# Mutations in a nanobody against Gallaecimonas PilZ

The target was the type IV pilus assembly protein PilZ from Gallaecimonas, possibly a single domain of it.

Target sequence: MVERSRFIQFVGNTPVRLCKGERCWDFSLLDLSLQGAVIGGALPSELLIGDHATLSLRLPEGDAFILMHTQIRFLQEGRLGVECLSICPDSSGHLKRMAALYLGSTNWLYRDCFTLWEDQW

Starting nanobody (VHH), numbered sequentially rather than by an antibody scheme: EVQLVESGGGQVETGGSLRLSCQASGSTSSITLMAWFRQRPGKEREFVATIYAADNYPTYGSSVKGRFTISRDNAKSTVYLQMNSLKPEDTAVYYCYAATDPGHSWGQGTQVTVSS

A model of the two together, with the target as the first chain:
């Protein structure tokens, strides 16, 4: 869809950090919604499906900081899907404002972003 | 659970400095990062700085980079925000934040007022 393509172009390549316990790794953002995120990069062996991890990032629009507590849903070559377990309320507000500004509505944020990225094996 | 208590706010003249402190208590071993946010009059709460527990890596908002420094003590239960070269635009309620696994906590906020 045109909305997905515009949103991905806007948020794409945004640096993100994923932290599990005492370890953090840096990735690039591929997609983002209120349901979670898809991030890209080399996959550390320490990260497994079902792991809990904290995702943090700064959006291109100023000082908008997004923070989610997540659970890893899939690990596939070059990409990692994390499901949102909880999100800071300020983060959800910033996401909704950004979607309204760039897409004309917030509807795209409520989608299951994993369906578009997770391989169906 | 984690409880956060901010201190060090107050009034200072333009160009001055303040140091904010945030003491965490409770299940502090679950903290993955600590941060400062602020809410300026009439504006949404905005990111100021983070420090990651794993490696003490700091990040800063664009409006404060070069002027503010976030740090942690050796016990890793207290985080600080050193604010230098303060401007009237820095007037805000500053909030401490901790991300835990799972969950998060906010402090009650501390007022910083920078006068002309």
């Amino acid at each position: 869809m045109v909305e997905r393509s515009r949103f991905i172009q806007f948020v794409g390549n945004t640096p993100v950090r994923l932290c599990k316990g005492e370890r953090c790794w840096d990735f690039s953002l591929l997609d983002l919604s209120l349901q979670g995120a898809v991030i890209g990069g080399a996959l550390p062996s320490e990260l497994l499906i079902g792991d809990h991890a904290t995702l943090s990032l700064r959006l291109p629009e100023g000082d908008a900081f997004i923070l989610m507590h997540t659970q890893i849903r899939f690990l596939q070559e070059g990409r990692l899907g994390v499901e949102c377990l909880s999100i800071c309320p300020d983060s959800s507000g910033h996401l909704k404002r950004m979607a309204a500004l760039y897409l004309g509505s917030t509807n795209w944020l409520y989608r299951d972003c994993f369906t578009l990225w997770e391989d169906q094996w | 659970e984690v409880q956060l208590v901010e201190s060090g706010g107050g009034q200072v003249e333009t160009g001055g400095s303040l140091r904010l402190s945030c003491q965490a208590s409770g299940s502090t071993s679950s903290i993955t990062l600590m941060a400062w946010f602020r809410q300026r009059p009439g504006k949404e709460r905005e990111f100021v700085a983070t420090i990651y527990a794993a490696d003490n890596y700091p990040t800063y908002g664009s409006s404060v980079k070069g002027r503010f420094t976030i740090s942690r003590d050796n016990a890793k239960s207290t985080v600080y925000l050193q604010m230098n070269s303060l401007k009237p635009e820095d007037t805000a309620v500053y909030y401490c934040y901790a991300a835990t696994d799972p969950g998060h906590s906010w402090g009650q906020g501390t007022q910083v007022t920078v006068s002309s």

All structures and effects on binding described here came from computational prediction, not from experiments.

## Variant 1: D55Y

Binder D55, in CDR2, had no assignable partner because the starting design could not be placed reliably on the target. With tyrosine here, predicted affinity fell. The placement stayed uncertain, so no contact explained the cost of trading a carboxylate for an aromatic ring. D55 was kept.

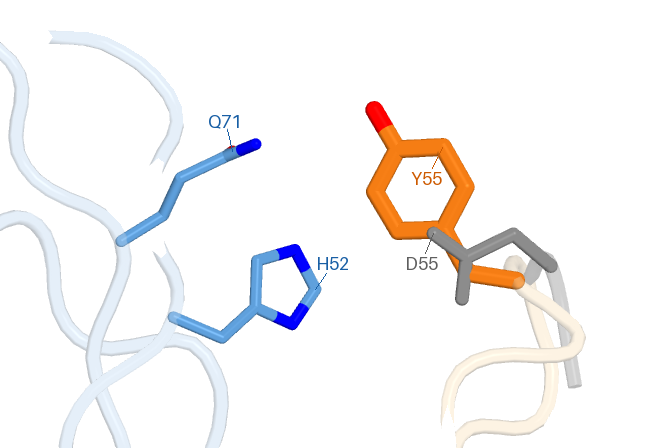
D55Y near target H52 and Q71, with the old binder laid onto the new pose; the old side chain is gray, the new one orange and target residues blue. Throughout, dashed lines are the polar contacts of just the one model drawn; a bond that most other predictions lack is treated as absent in the text.

## Variant 2: A54L

Binder A54, also in CDR2 and without known contacts, became leucine. Computed binding went down. The larger hydrophobic side chain brought no definite binding mode, leaving the cause unclear, and alanine stayed.

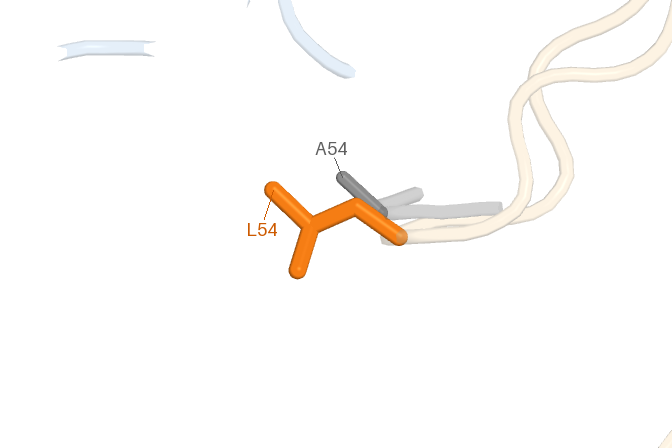
A54L, with the old binder laid onto the new pose and no target residue close enough to draw.

## Variant 3: L33R/Y97F

This variant put a positive charge at binder L33 in CDR1 and removed the hydroxyl of Y97 in CDR3, neither of which had established partners. The modelled interface deteriorated. The pose was still unresolved and the two effects could not be separated, so the starting sequence remained the working design.

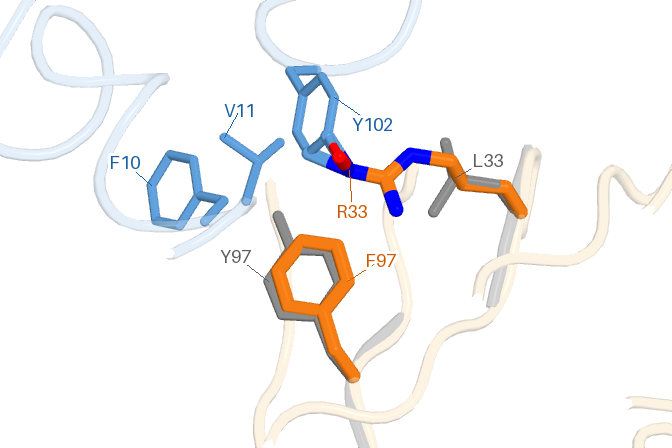
L33R/Y97F with target F10, V11 and Y102, the old binder laid onto the new pose.

## Variant 4: Y52G

Binder Y52 in CDR2, whose contacts were likewise unknown, was reduced to glycine. The mutation was predicted to destabilize the complex and was dropped. No dependable pose emerged, though losing the ring may have removed a useful packing surface or loosened the loop.

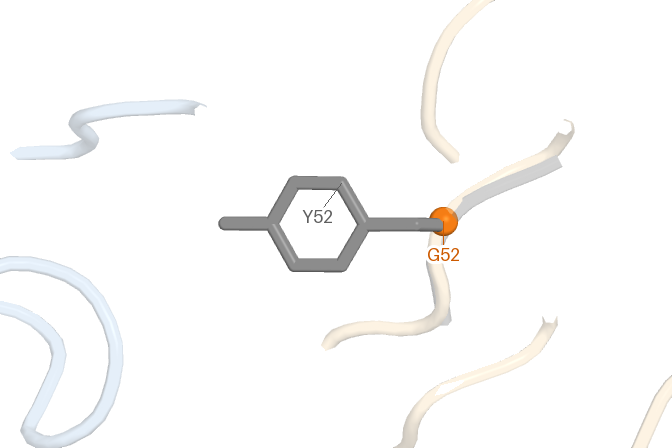
Y52G, with the old binder laid onto the new pose and no target residue within drawing range.

## Variant 5: P102R

Binder P102 in CDR3, with no defined partner, was replaced by arginine. Predicted affinity rose, and the nanobody now took up a recognizable position, with R102 grazing target H69. So light a contact hardly explained the gain; releasing proline's backbone constraint may have let CDR3 settle against the target's strands. P102R entered the working design.

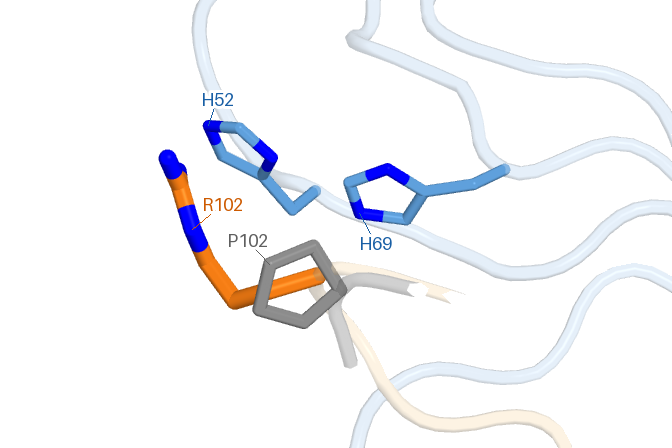
P102R beside target H52 and H69.

## Variant 6: A99E

Binder A99 in CDR3 lay in light contact with target T54 before it was changed to glutamate. Computed binding went down sharply, and the pose became unreliable. A longer, charged side chain probably could not fit against this strand surface without burying its carboxylate. Alanine was retained.

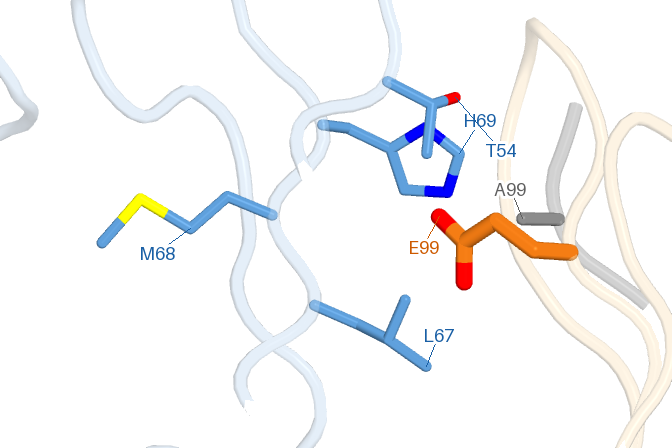
A99E among target T54, L67, M68 and H69.

## Variant 7: G103Y

Binder G103, a CDR3 residue that brushed target H69, became tyrosine. Predicted affinity was essentially unchanged. The ring found no consistent partner, suggesting that there was room for it but little to gain. The working design kept glycine.

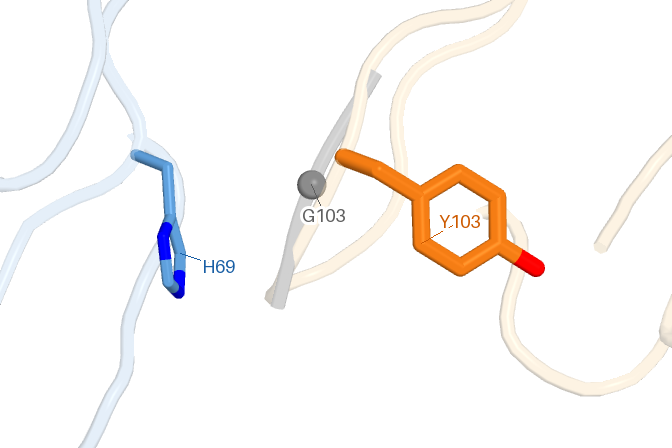
G103Y next to target H69.

## Variant 8: I31P

Proline replaced binder I31 in CDR1, which had only skimmed target G21. Computed binding held about level. P31 made no lasting contact, and binder T32 lost its packing on target G21 and its hydrogen bond to T54, while binder D101 lost its bond to the G21 backbone. In exchange, binder L33 packed on target F65 and binder H104 hydrogen-bonded to the backbone of target C88. These shifts may have cancelled out, and I31P was not adopted.

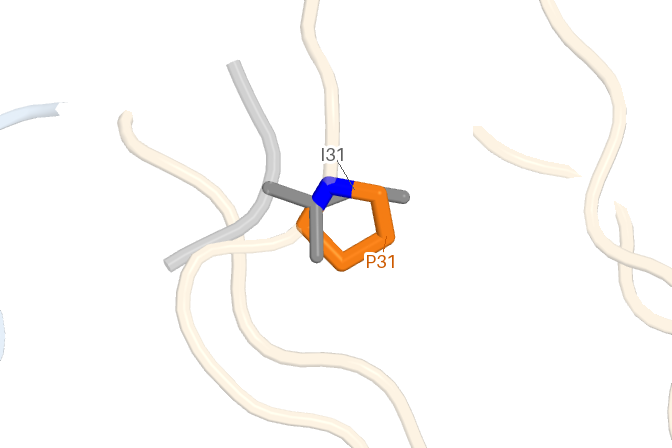
I31P, with no target residue near enough to be shown.

## Variant 9: Y57H/Y97H

Two binder tyrosines became histidines: Y57 in CDR2, at the fringe of target R17, and Y97 in CDR3, which packed against target L67. The modelled interface deteriorated severely, and the binder no longer had a trustworthy placement. A smaller, more polar ring would plausibly cover L67 less well, but either mutation could have been responsible. Both were discarded.

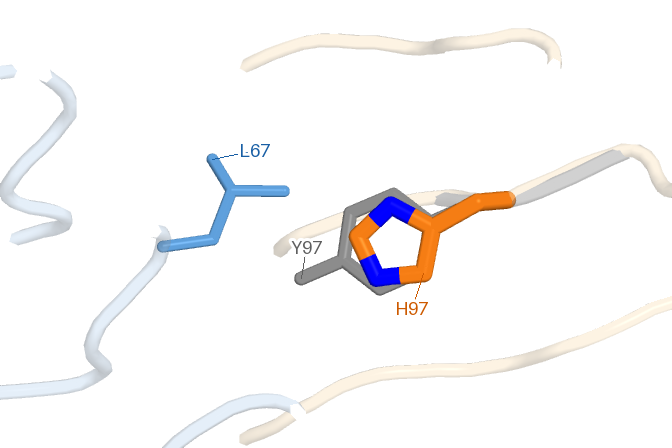
Y97H and target L67, with the variant laid onto the earlier design's pose.

## Variant 10: G103P

Binder G103, still in marginal contact with target H69, was changed to proline. Predicted affinity fell, and the pose lost its definition. Since tyrosine had been tolerated here, bulk was an unlikely cause; proline's restricted backbone or missing amide hydrogen more probably disturbed CDR3. The working design stayed as it was.

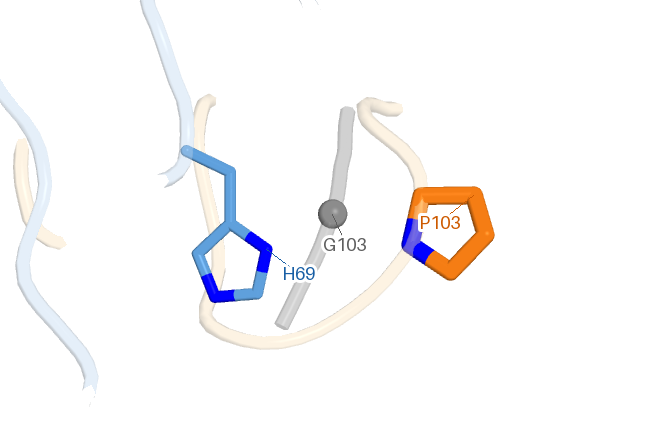
G103P alongside target H69.

## Variant 11: T32N/G103Y

Binder T32 in CDR1 packed on target C19 and G21 and hydrogen-bonded to T54, while binder G103 just reached target H69. Asparagine and tyrosine at these positions were predicted to stabilize the complex.

N32 kept the C19 packing and the T54 bond, and exchanged packing on G21 for a hydrogen bond to its backbone. Y103 only grazed H69. Elsewhere, binder D101 gained packing on target K20, and binder E44 lost a salt bridge with target R97. An amide seemed well suited to linking the target's loop and strand, and G103Y alone had been neutral, but T32N was never tried by itself, so the gain belonged to the pair. Both were carried forward.

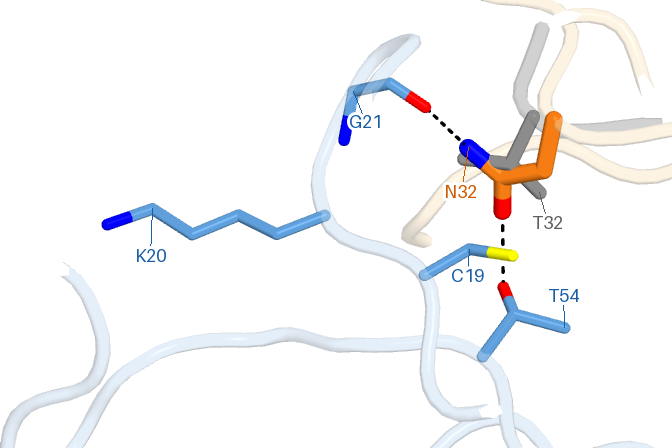
T32N with target C19, K20, G21 and T54.

## Variant 12: D55N/D101G

Two binder aspartates were mutated together. D55 formed a salt bridge with target R17. D101, in CDR3, packed on target K20 and H52, hydrogen-bonded to the G21 backbone, and bonded to H69 through its own backbone. Predicted affinity fell steeply, and no reliable pose remained. Both mutations removed a negative charge near a basic target residue, a plausible cause, though their shares were unknown. Neither was kept.

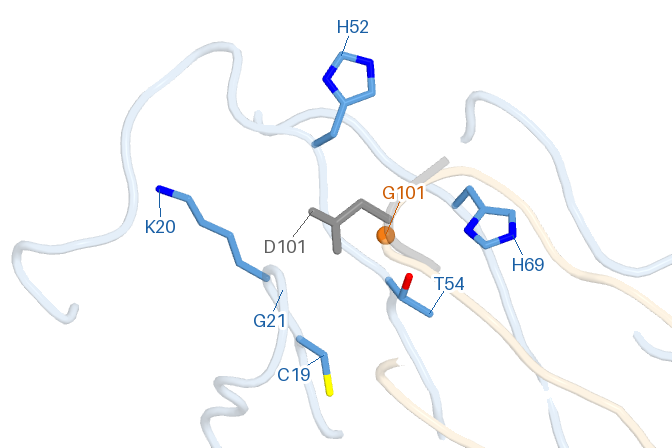
D101G with target C19, K20, G21, H52, T54 and H69, the variant laid onto the earlier design's pose.

## Variant 13: D101S

Binder D101, in contact with target K20, G21, H52 and H69, was now changed alone, to serine. Computed binding dropped by a wide margin. S101 preserved the hydrogen bonds to G21 and H69 and the packing on H52, losing only the packing on K20. Aspartate's reach, or its charge near that lysine, may therefore have mattered, although no salt bridge had been seen. D101 stayed.

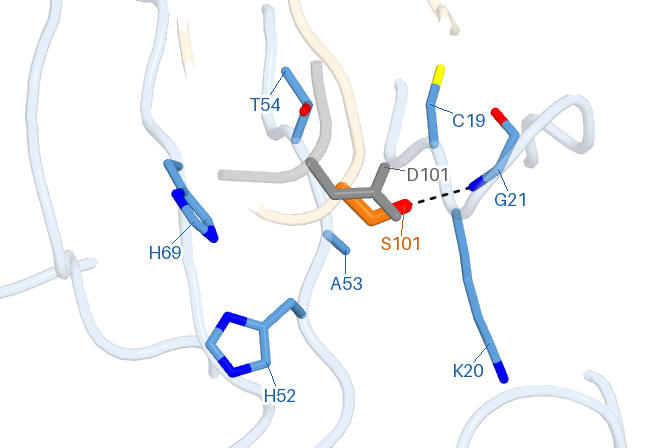
D101S amid target C19, K20, G21, H52, A53, T54 and H69.

## Variant 14: L33D/Y52L

Binder L33 rested on target L67, and binder Y52 packed against target R17, C19 and S56 while hydrogen-bonding to S56. Changing them to aspartate and leucine was predicted to destabilize the complex greatly. The binder's position became uncertain. A carboxylate would be a poor neighbor for L67, and leucine lacked tyrosine's flat ring and hydroxyl, so either could have contributed. The pair was rejected.

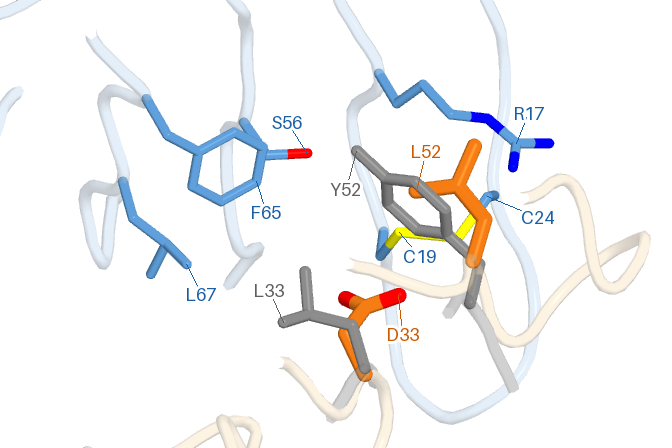
L33D/Y52L with target R17, C19, C24, S56, F65 and L67, the variant laid onto the earlier design's pose.

## Variant 15: S29V

Valine was placed at binder S29, a CDR1 residue on the edge of target E22. The modelled interface neither improved nor deteriorated appreciably. V29 touched E22 just as lightly, as might be expected of a peripheral position. Binder E44 regained its salt bridge with target R97 and binder H104 packed on target H69, without evident benefit. Serine remained in the working design.

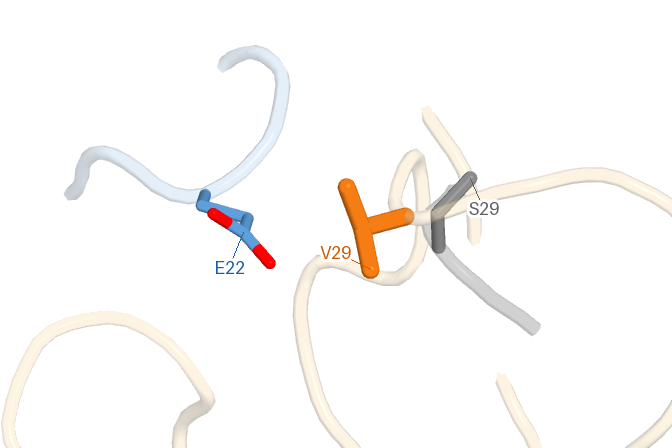
S29V near target E22.

## Variant 16: N32H

Binder N32, which packed on target C19 and hydrogen-bonded to T54 and the G21 backbone, became histidine. Predicted affinity fell substantially. Yet H32 kept these contacts and added packing on T54, while the binder's E44 bridge to target R97 and H104 packing on target H69 appeared again. The contacts did not explain the loss. The ring may have been too bulky for a site that accepted threonine and asparagine, and N32 was kept.

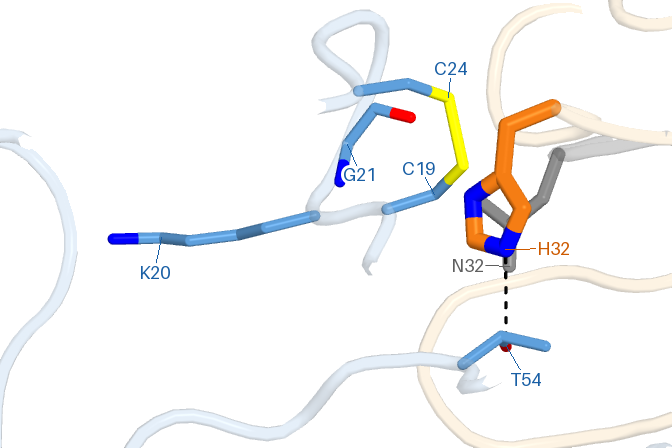
N32H with target C19, K20, G21, C24 and T54.

## Variant 17: Y52L

Binder Y52, packed on target R17, C19 and S56 and hydrogen-bonded to S56, was changed to leucine with L33 left intact. Computed binding went far down, and the pose could no longer be trusted. Y52L was thus damaging even without L33D. Together with the earlier glycine result, this suggested a need for tyrosine's ring, its hydroxyl or both. Y52 stayed.

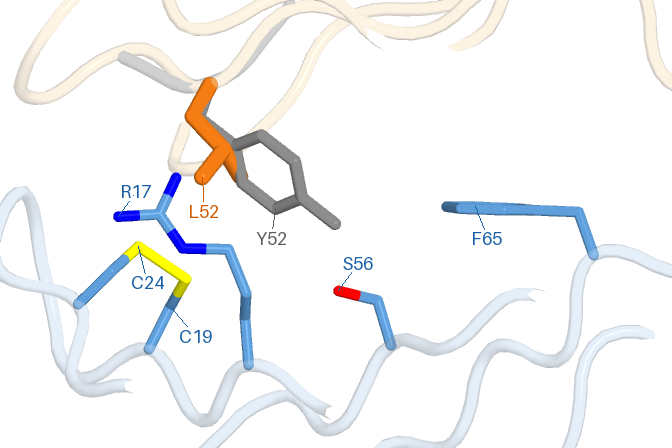
Y52L with target R17, C19, C24, S56 and F65, the variant laid onto the earlier design's pose.

## Variant 18: H104S

Binder H104 in CDR3, only loosely in touch with target H69, was replaced by serine. The modelled interface improved. S104 hydrogen-bonded to H69 through both its backbone and its side chain, while binder Y52 gave up its packing on target S56 but kept the hydrogen bond. The smaller residue probably let CDR3 approach the strand closely enough for polar pairing. H104S joined the working design.

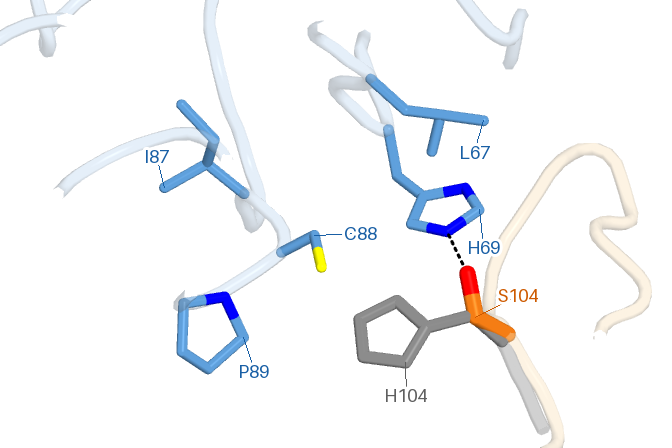
H104S with target L67, H69, I87, C88 and P89.

## The resulting design

The best design overall carried T32N/P102R/G103Y/H104S. Its predicted affinity was far higher than that of the starting nanobody, although the modelled interface was only moderately confident.

Final sequence: EVQLVESGGGQVETGGSLRLSCQASGSTSSINLMAWFRQRPGKEREFVATIYAADNYPTYGSSVKGRFTISRDNAKSTVYLQMNSLKPEDTAVYYCYAATDRYSSWGQGTQVTVSS

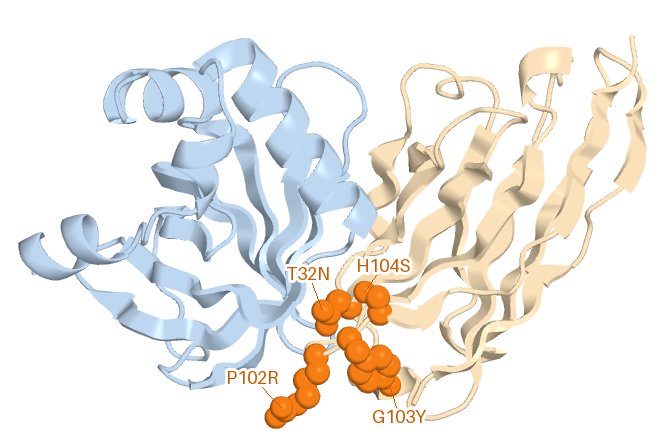
The whole final complex, with the target pale blue, the binder pale orange and side chains that differ from the start as orange spheres.

## What this target wants from a binder

The predictions favored a CDR3 able to hydrogen-bond along the target's strands. The backbone of binder T100 bonded to target T54 and H69, a small polar residue at binder 104 engaged H69, and binder R102 ended up packing on and hydrogen-bonding to target H52. Proline was disfavored at binder 102 and 103.

Around the target's K20 and G21 loop, the preference was for compact polar side chains. Aspartate at binder 101 did much better in the models than serine. Asparagine at binder 32, adopted together with G103Y, linked target G21 and T54 and was strongly preferred to histidine.

The target's R17, C19 and S56 patch favored tyrosine at binder 52 over leucine or glycine, with binder D55 supplying a countercharge to R17 and binder A54 lying on target R23 and C24. Target L67 was covered by binder L33, Y97 and A99. The predictions argued for keeping this group hydrophobic, most directly at 99, since 33 and 97 were only changed alongside other mutations.

Several contacts went untested: binder F47 and T50 on target F65, binder F47 and Y60 with target R58, binder S62 with target D63, and the salt bridge from binder R45 to target D90. The peripheral mutations S29V and I31P offered no computed gain. Above all, the predictions favored keeping binder Y52 and D101, and avoiding a bulky ring at 32 or an acidic side chain at 99.